Antibody Fv variants against a DUF4440 domain-containing protein

The target is a DUF4440 domain-containing protein from Aspergillaceae: MPSMHDRIREDLIIKERALWTALTSADPGPAIEKLSHQEVNMIFPQTPILTLEGENKIQDAVKPPFHRFDTYSLDEVRVIIIDLMAGTVTYRVTATRGNKTYRANGSTTWQQASDGEWRIICHQETLV

The starting Fv, with each chain numbered sequentially: VH: EVTLKESGPALVKPTQTLTLTCTFSGFSPGTGIGDAGWIRQPPGKALEWLALIHEEDKTRYNPSLKNRLTISKDTSKNQVVLTMTNMDPVDTATYYCARATRFGYDVWGQGTMVTVSS VL: DIQMTQSPSSLSASVGDRVTITCLASEDIEGDLAWYQQKPGKAPKLLIYFADFLESGVPSRFSGSGSGTDYTLTISSLQPEDFATYYCQQDRGTTITFGGGTKVEIK

Backbone model:
Amino acid sequence: MPSMHDRIREDLIIKERALWTALTSADPGPAIEKLSHQEVNMIFPQTPILTLEGENKIQDAVKPPFHRFDTYSLDEVRVIIIDLMAGTVTYRVTATRGNKTYRANGSTTWQQASDGEWRIICHQETLV
Amino acid sequence: EVTLKESGPALVKPTQTLTLTCTFSGFSPGTGIGDAGWIRQPPGKALEWLALIHEEDKTRYNPSLKNRLTISKDTSKNQVVLTMTNMDPVDTATYYCARATRFGYDVWGQGTMVTVSS
Amino acid sequence: DIQMTQSPSSLSASVGDRVTITCLASEDIEGDLAWYQQKPGKAPKLLIYFADFLESGVPSRFSGSGSGTDYTLTISSLQPEDFATYYCQQDRGTTITFGGGTKVEIK
Repeated sequence: MPSMHDRIREDLIIKERALWTALTSADPGPAIEKLSHQEVNMIFPQTPILTLEGENKIQDAVKPPFHRFDTYSLDEVRVIIIDLMAGTVTYRVTATRGNKTYRANGSTTWQQASDGEWRIICHQETLV
Repeated sequence: EVTLKESGPALVKPTQTLTLTCTFSGFSPGTGIGDAGWIRQPPGKALEWLALIHEEDKTRYNPSLKNRLTISKDTSKNQVVLTMTNMDPVDTATYYCARATRFGYDVWGQGTMVTVSS
Repeated sequence: DIQMTQSPSSLSASVGDRVTITCLASEDIEGDLAWYQQKPGKAPKLLIYFADFLESGVPSRFSGSGSGTDYTLTISSLQPEDFATYYCQQDRGTTITFGGGTKVEIK
């Protein structure tokens, strides 16, 4: 039987893929909002710190052309378990849009809320 | 600072095969060539995209020329090579290599003029 | 294959004039448009990417706008060093295509 840590790792990897799958969808904003804690911060290359509300919104940044992709691939995926309710996923990502390729190192800290759902607290990508 | 330099023949006879080499230099240790493309410009005319090669060796070609073009890369020499078969006088142009990023072609070589005549 | 129609093909303007160059794509390119400047005898230089983002080191008098199929490069106050040919370039389709170019001449 898989350990509690193994279940957390599996769940967080699935959630990270859900984030990147949302970034390849026709309209990433609603899916990303659903995956996110209400106080989430996202930091993409060449943007200010983004939030769900305020002047610099995640929903605007993930519209084409900026941070919305056609395909993605995650490599070197690792999960750092903080406790039973929190973990950080790190990886390399390669994503494409048209003939352009985006390559970054990514990290996402997830927290499990009282409703049992894992939500993004903080997400950052650094150009390789 | 990354720089690119094209090299190859200045004169090619019709029907011959052109081989152009783009040499990358000045990039950070541990980084690769990344993505690279070739663009040409006939004298006094517009830019025409030819080919692109990704870091993962996937290739894309201008569909009007795809049967004549091959792009490849030699990471040990930091080079990207373009081969174009069956050259014709209408292919006379300046040939540029350029680095491709998700932001566009941000670094270009100086270009090399290739004249096709008998 | 996405066609880019750039206009005008040439123009003449005085220092200080506002200059506008347009590109029309044959289909929606979702903002995947770059602008390049090319001076005689030189390689092109990237000015603007993603329709309206200024490349590092490009003067703020340059701006881009547009969406869908219609895109514009604006020079708010033309300077003598802005004499050049300008190209738009789309990167949404499976191929990359450039516009026909706009030659800007300073009176």

All structures and binding effects described here are inferred by computation, and none has been measured.

Round 1. Should the binder carry heavy-chain R60F, in CDR-H2, its affinity for the target is predicted to rise. The arginine hydrogen-bonds to Asn99 in a target loop, whereas the phenylalanine rests against that residue. Other contacts rearrange: heavy-chain His54 gains a hydrogen bond to the backbone of target Asn99, and heavy-chain Asp35 loses one to target Thr101. The benefit may come from removing a flexible, positively charged side chain near a surface rich in arginine and lysine. This variant becomes the template, the design on which further mutations are made.

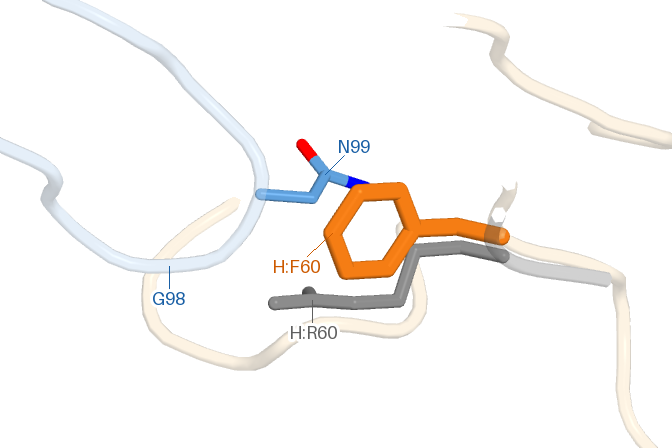
Heavy-chain R60F beside target Gly98 and Asn99, with the old side chain in gray, the new one in orange and target residues in blue. Each close-up shows one of several predicted models, with close polar atoms joined by dashes; the text follows the consensus of the predictions, so the two can differ.

Round 2. Predicted binding strength for the heavy-chain R102Y variant, altered in CDR-H3, is far higher than for the template. Both side chains hydrogen-bond to the backbone of target Phe66 and lie against target Tyr102. The new ring, however, also meets target Phe69, Arg97, Lys100 and Thr101. A broad aromatic face probably suits this site, where target rings adjoin the hydrocarbon stems of basic residues, and shedding another positive charge may help. The mutation is carried forward.

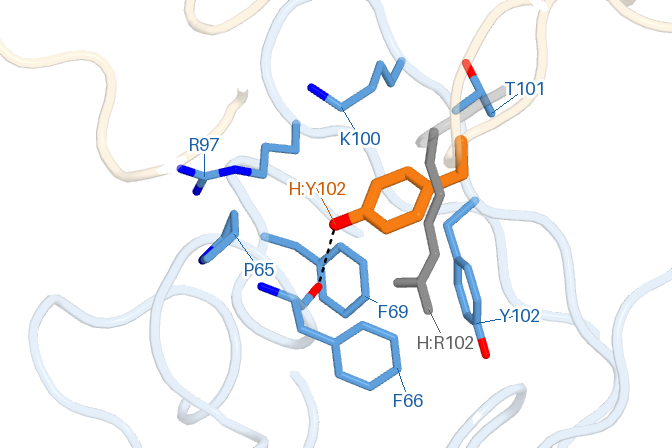
Heavy-chain R102Y among target Phe66, Phe69, Arg97, Lys100, Thr101 and Tyr102.

Round 3. With heavy-chain D35S, in CDR-H1, modelled engagement of the target wanes sharply. The aspartate forms a salt bridge with Arg103 on a target strand, while the shorter, neutral serine makes no lasting contact. The size of the loss suggests that this charge pair is an anchor, one that heavy-chain Glu55 and Glu56 cannot replace even though they pair with the same arginine. The template keeps its aspartate.

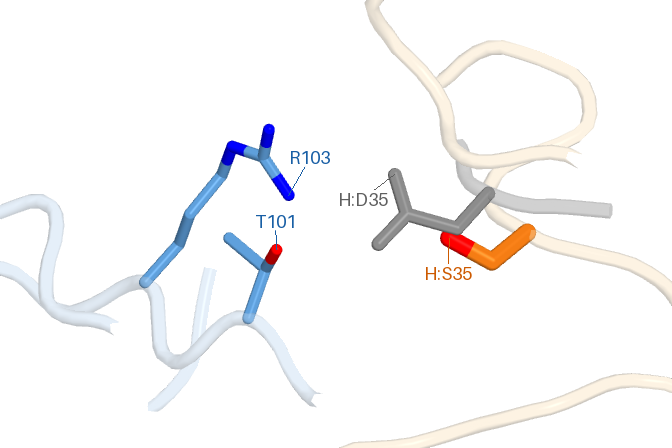
Heavy-chain D35S with target Thr101 and Arg103.

Round 4. What light-chain R92S does, in essence, is leave predicted binding as it was. This CDR-L3 arginine forms a salt bridge with target Asp70 but also sits near the like charges of target Arg68 and Arg97. Serine has no stable contact with the target, so attraction and repulsion disappear together and may roughly cancel. The mutation is not adopted.

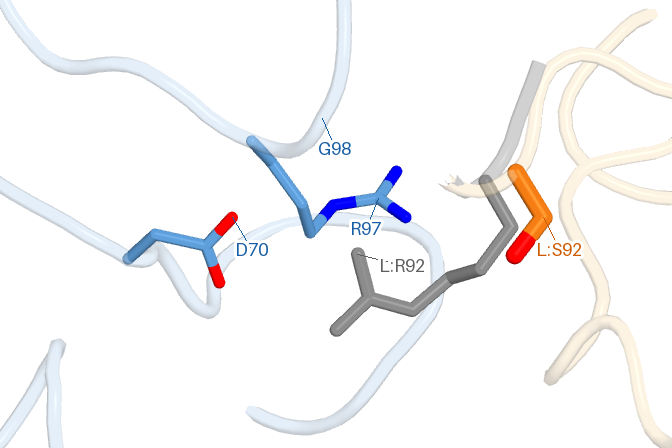
Light-chain R92S near target Asp70, Arg97 and Gly98.

Round 5. Should the binder carry light-chain R92L instead, its affinity is expected to hold about steady. Leucine likewise gives up both the salt bridge and the unfavorable charge neighbors, and it finds no persistent nonpolar contact in exchange. Since a small polar residue and a larger hydrophobic one fare alike, the arginine appears to offer little net benefit. The template is unchanged.

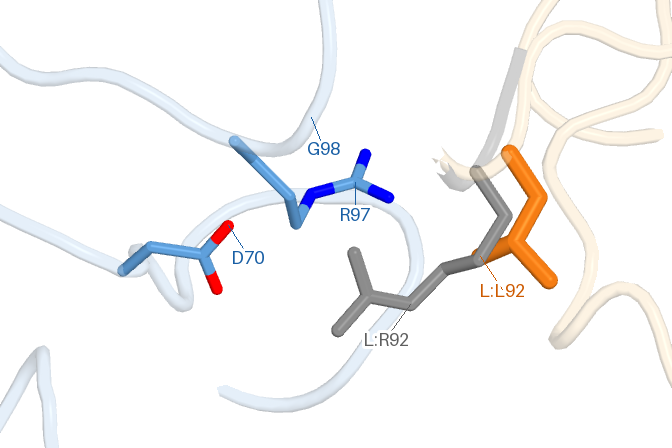
Light-chain R92L near target Asp70, Arg97 and Gly98.

Round 6. Computed binding strength for the heavy-chain F60H variant seems level with the template. Histidine lies against target Asn99 as phenylalanine does, although a backbone hydrogen bond between that asparagine and light-chain Gly93 is lost. A smaller, more polar ring, usually uncharged at neutral pH, apparently serves as well here. Phenylalanine stays.

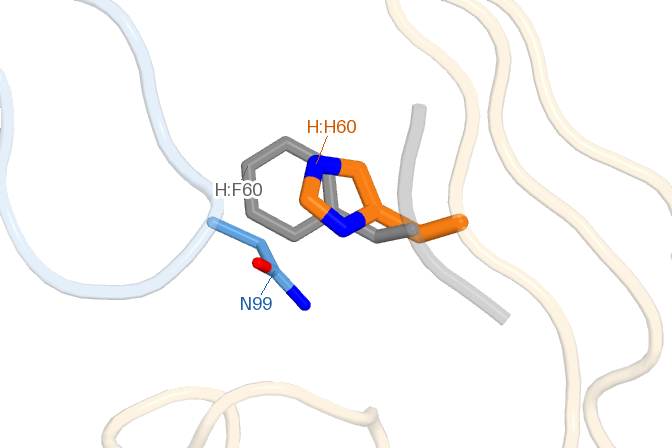
Heavy-chain F60H next to target Asn99.

Round 7. Engagement of the target by the light-chain F53W variant, altered in CDR-L2, is predicted to intensify. Either ring contacts Phe66 in a target loop. With tryptophan present, heavy-chain Tyr102 and Phe103 also close against that residue, and light-chain Glu30 reaches target Pro64. The larger ring has no new partner of its own, so the gain may reflect a tighter aromatic cluster around target Phe66. The mutation joins the template.

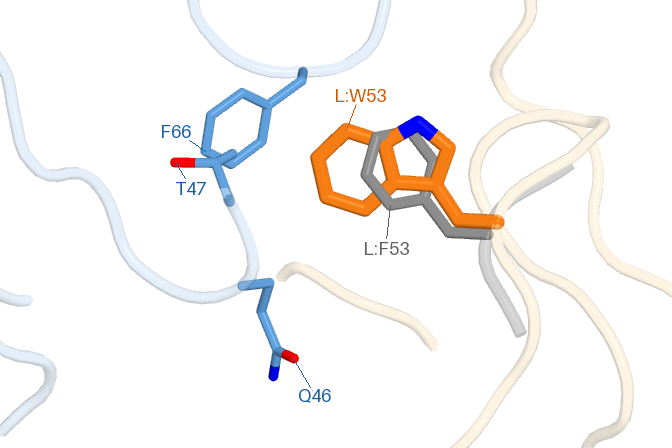
Light-chain F53W with target Gln46, Thr47 and Phe66.

Round 8. The effect of light-chain G93I, in CDR-L3, is to leave computed binding much as it was. Glycine only grazes target Gly98 and Asn99, and isoleucine does no more despite its bulk. Light-chain Trp53 picks up a contact with target Thr47, without evident benefit. Added hydrophobic surface presumably earns little where the target does not cover it, and the template retains glycine.

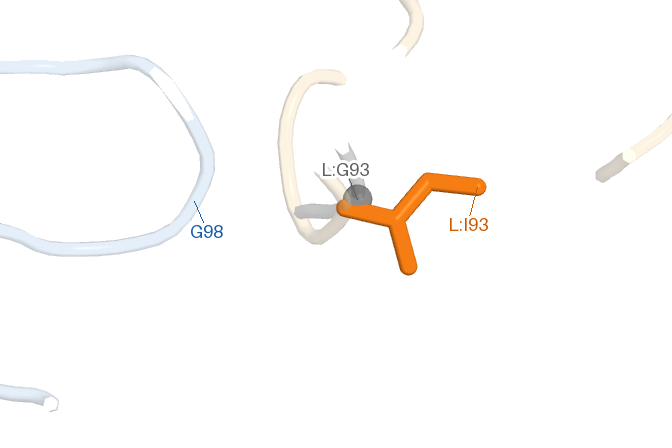
Light-chain G93I beside target Gly98.

Round 9. Should the binder carry light-chain F50A, in CDR-L2, its affinity is predicted to fall. Phenylalanine covers target Pro65 and Phe66, whereas alanine reaches only the proline. Heavy-chain Tyr102 and Phe103 also lose their packing against target Phe66, and heavy-chain Phe103 parts from target Gln46. The light-chain ring thus seems both to touch the target and to support a cluster built from both antibody chains. It remains in the template.

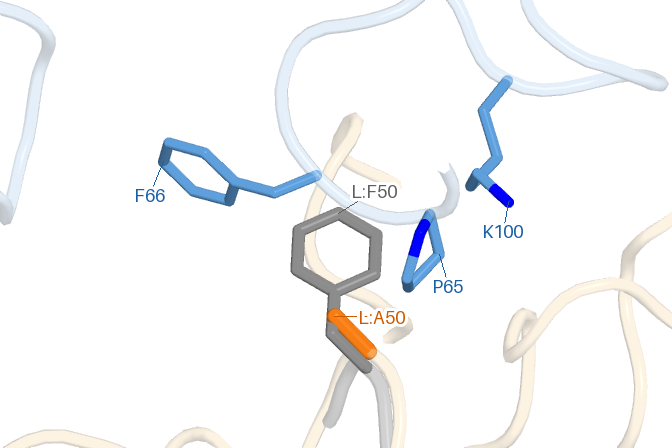
Light-chain F50A with target Pro65, Phe66 and Lys100.

Round 10. Modelled binding strength for the heavy-chain Y102L variant is lower than for the template. Leucine still touches target Phe69, Lys100 and Tyr102, but it loses Phe66, Arg97 and Thr101 on the target, along with the hydrogen bond to the Phe66 backbone. Hydrophobicity alone appears insufficient, probably because a branched aliphatic group cannot span the site as a flat ring does. The mutation is set aside.

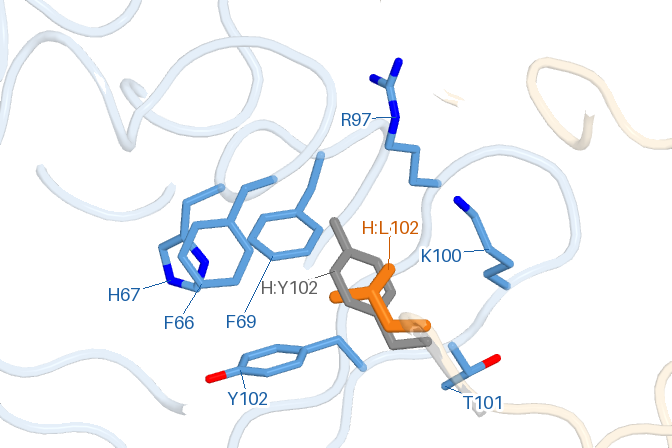
Heavy-chain Y102L among target Phe66, Phe69, Arg97, Lys100, Thr101 and Tyr102.

Round 11. Predicted engagement of the target by the heavy-chain Y102F variant persists essentially unchanged. Without the hydroxyl, the hydrogen bond and packing with target Phe66 are gone, yet the ring still meets target Phe69, Arg97, Lys100, Thr101 and Tyr102. Set beside the leucine result, this suggests that the ring supplies most of the benefit and that the hydrogen bond is dispensable. The template keeps tyrosine.

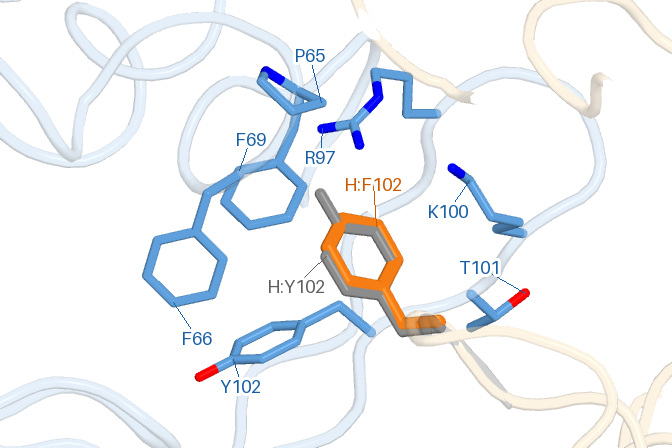
Heavy-chain Y102F among target Phe66, Phe69, Arg97, Lys100, Thr101 and Tyr102.

Round 12. What heavy-chain Y102I does is reduce predicted binding. Isoleucine keeps contact with the target strand from Lys100 to Tyr102, but no longer reaches target Arg97 or the loop residues Phe66 and Phe69. Both aliphatic replacements therefore fall short of both aromatic residues, which supports the inference that a ring is needed to bridge strand and loop fully. Tyrosine again stays.

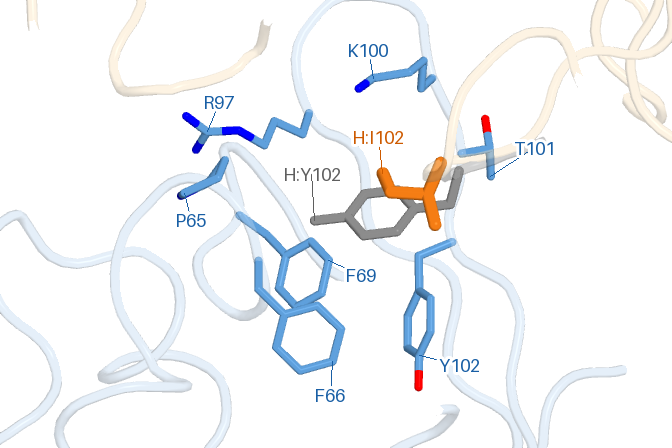
Heavy-chain Y102I among target Phe66, Phe69, Arg97, Lys100, Thr101 and Tyr102.

Round 13. Should the binder carry heavy-chain F60V, its affinity is expected to stay about level. Valine preserves the contact that phenylalanine makes with target Asn99, so this position does not seem to require a ring. Phenylalanine, histidine and valine all fare similarly, consistent with a preference for a largely neutral packing group over arginine. The template is left as it is.

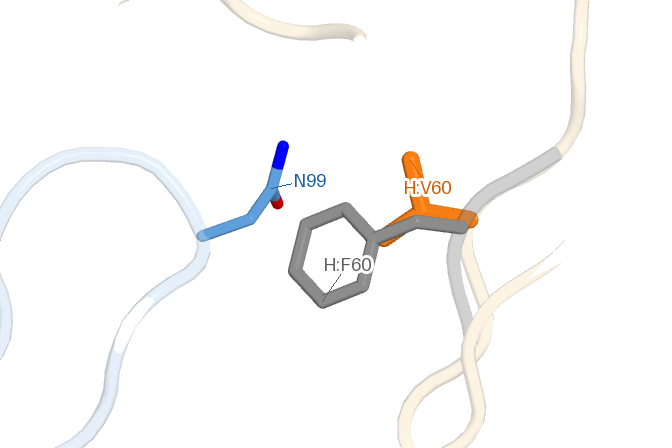
Heavy-chain F60V next to target Asn99.

Round 14. Computed binding strength for the light-chain D91G variant, altered in CDR-L3, seems on a par with the template. Aspartate lies against target Lys100 and forms a salt bridge with it, while glycine retains only the backbone hydrogen bond to that lysine. The contacts do not readily explain why the loss costs so little, although light-chain Asp32 offers the lysine another acidic partner. The mutation is not taken up.

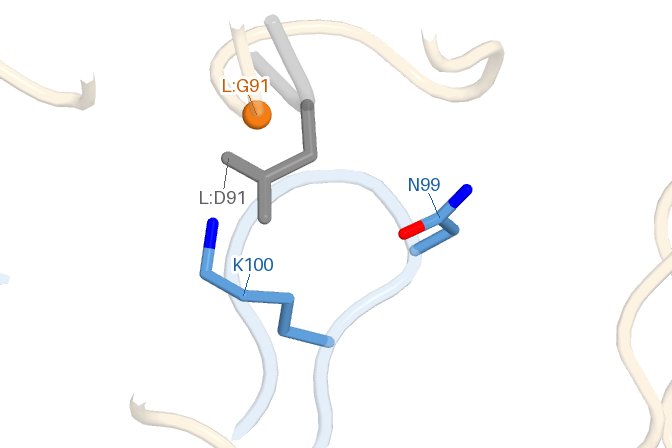
Light-chain D91G with target Asn99 and Lys100.

Round 15. With heavy-chain H54Q, in CDR-H2, modelled engagement of the target remains about the same. Glutamine reproduces the histidine's hydrogen bonds to target Thr101 and to the backbone of target Asn99. An amide, like an imidazole, can both donate and accept hydrogen bonds, which probably explains the easy exchange. Histidine is retained.

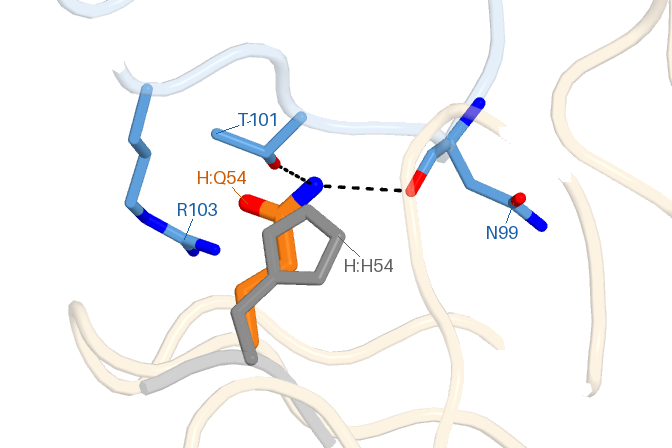
Heavy-chain H54Q with target Asn99, Thr101 and Arg103.

Round 16. What light-chain T94H does, basically, is leave expected binding where it stands. This CDR-L3 position hydrogen-bonds to target Asn99 through its backbone, and the bond survives the change of side chain. Histidine adds a contact with target Gly98, apparently too modest to matter. The template keeps threonine.

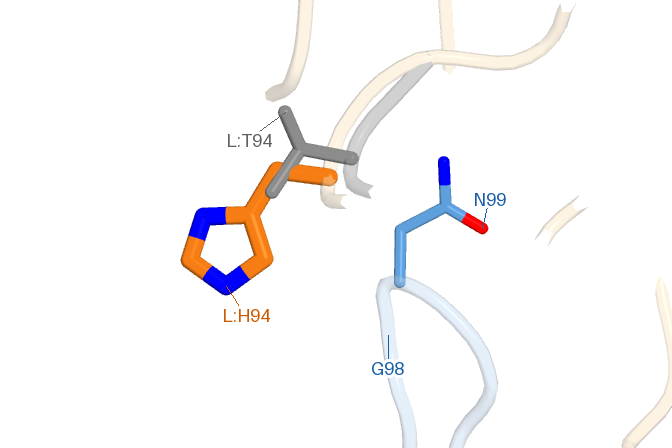
Light-chain T94H beside target Gly98 and Asn99.

Round 17. Should the binder carry light-chain T95S, also in CDR-L3, its affinity is predicted to hold roughly steady. Threonine and serine each merely brush target Asn99, so the methyl group that distinguishes them probably has little part in recognition. The mutation is not carried forward.

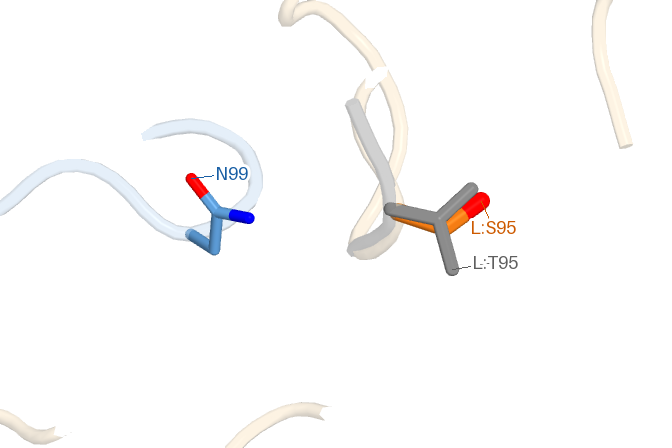
Light-chain T95S near target Asn99.

The best design overall is the template established in round 7, which carries heavy-chain R60F and R102Y together with light-chain F53W. It is predicted to bind far better than the starting Fv, and its interface is modelled with confidence.

Its sequence is: VH: EVTLKESGPALVKPTQTLTLTCTFSGFSPGTGIGDAGWIRQPPGKALEWLALIHEEDKTFYNPSLKNRLTISKDTSKNQVVLTMTNMDPVDTATYYCARATYFGYDVWGQGTMVTVSS VL: DIQMTQSPSSLSASVGDRVTITCLASEDIEGDLAWYQQKPGKAPKLLIYFADWLESGVPSRFSGSGSGTDYTLTISSLQPEDFATYYCQQDRGTTITFGGGTKVEIK

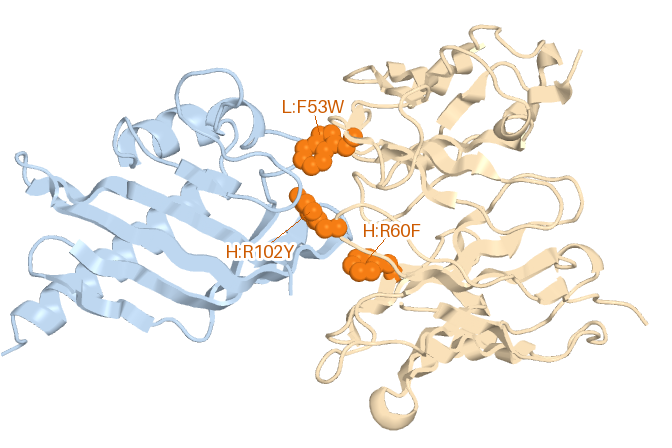
The whole final complex, with the target in pale blue, the binder in pale orange and the side chains that differ from the start as orange spheres.

Against this target, the predictions favor an aromatic center flanked by acidic residues. Heavy-chain position 102 is best filled by tyrosine or phenylalanine, spanning the loop around target Phe69 and the strand around target Lys100. Target Phe66 favors large rings, with phenylalanine at light-chain position 50 and tryptophan at 53, joined by heavy-chain Phe103. Among the charge pairs tested, that between heavy-chain Asp35 and target Arg103 matters most. Heavy-chain Glu55 and Glu56 and light-chain Glu30 and Asp32 also meet basic target residues, though their individual worth is untested.

Around target Asn99, the predictions are more permissive. Heavy-chain position 60 accepts phenylalanine, histidine or valine, and heavy-chain position 54 accepts histidine or glutamine as a hydrogen-bonding partner. Light-chain positions 91 to 95 tolerate each single mutation tried but gain nothing from them. The choices to avoid, for predicted affinity, are arginine at heavy-chain position 60 or 102, an aliphatic residue at heavy-chain 102, removal of the ring at light-chain 50 and loss of the carboxylate at heavy-chain 35.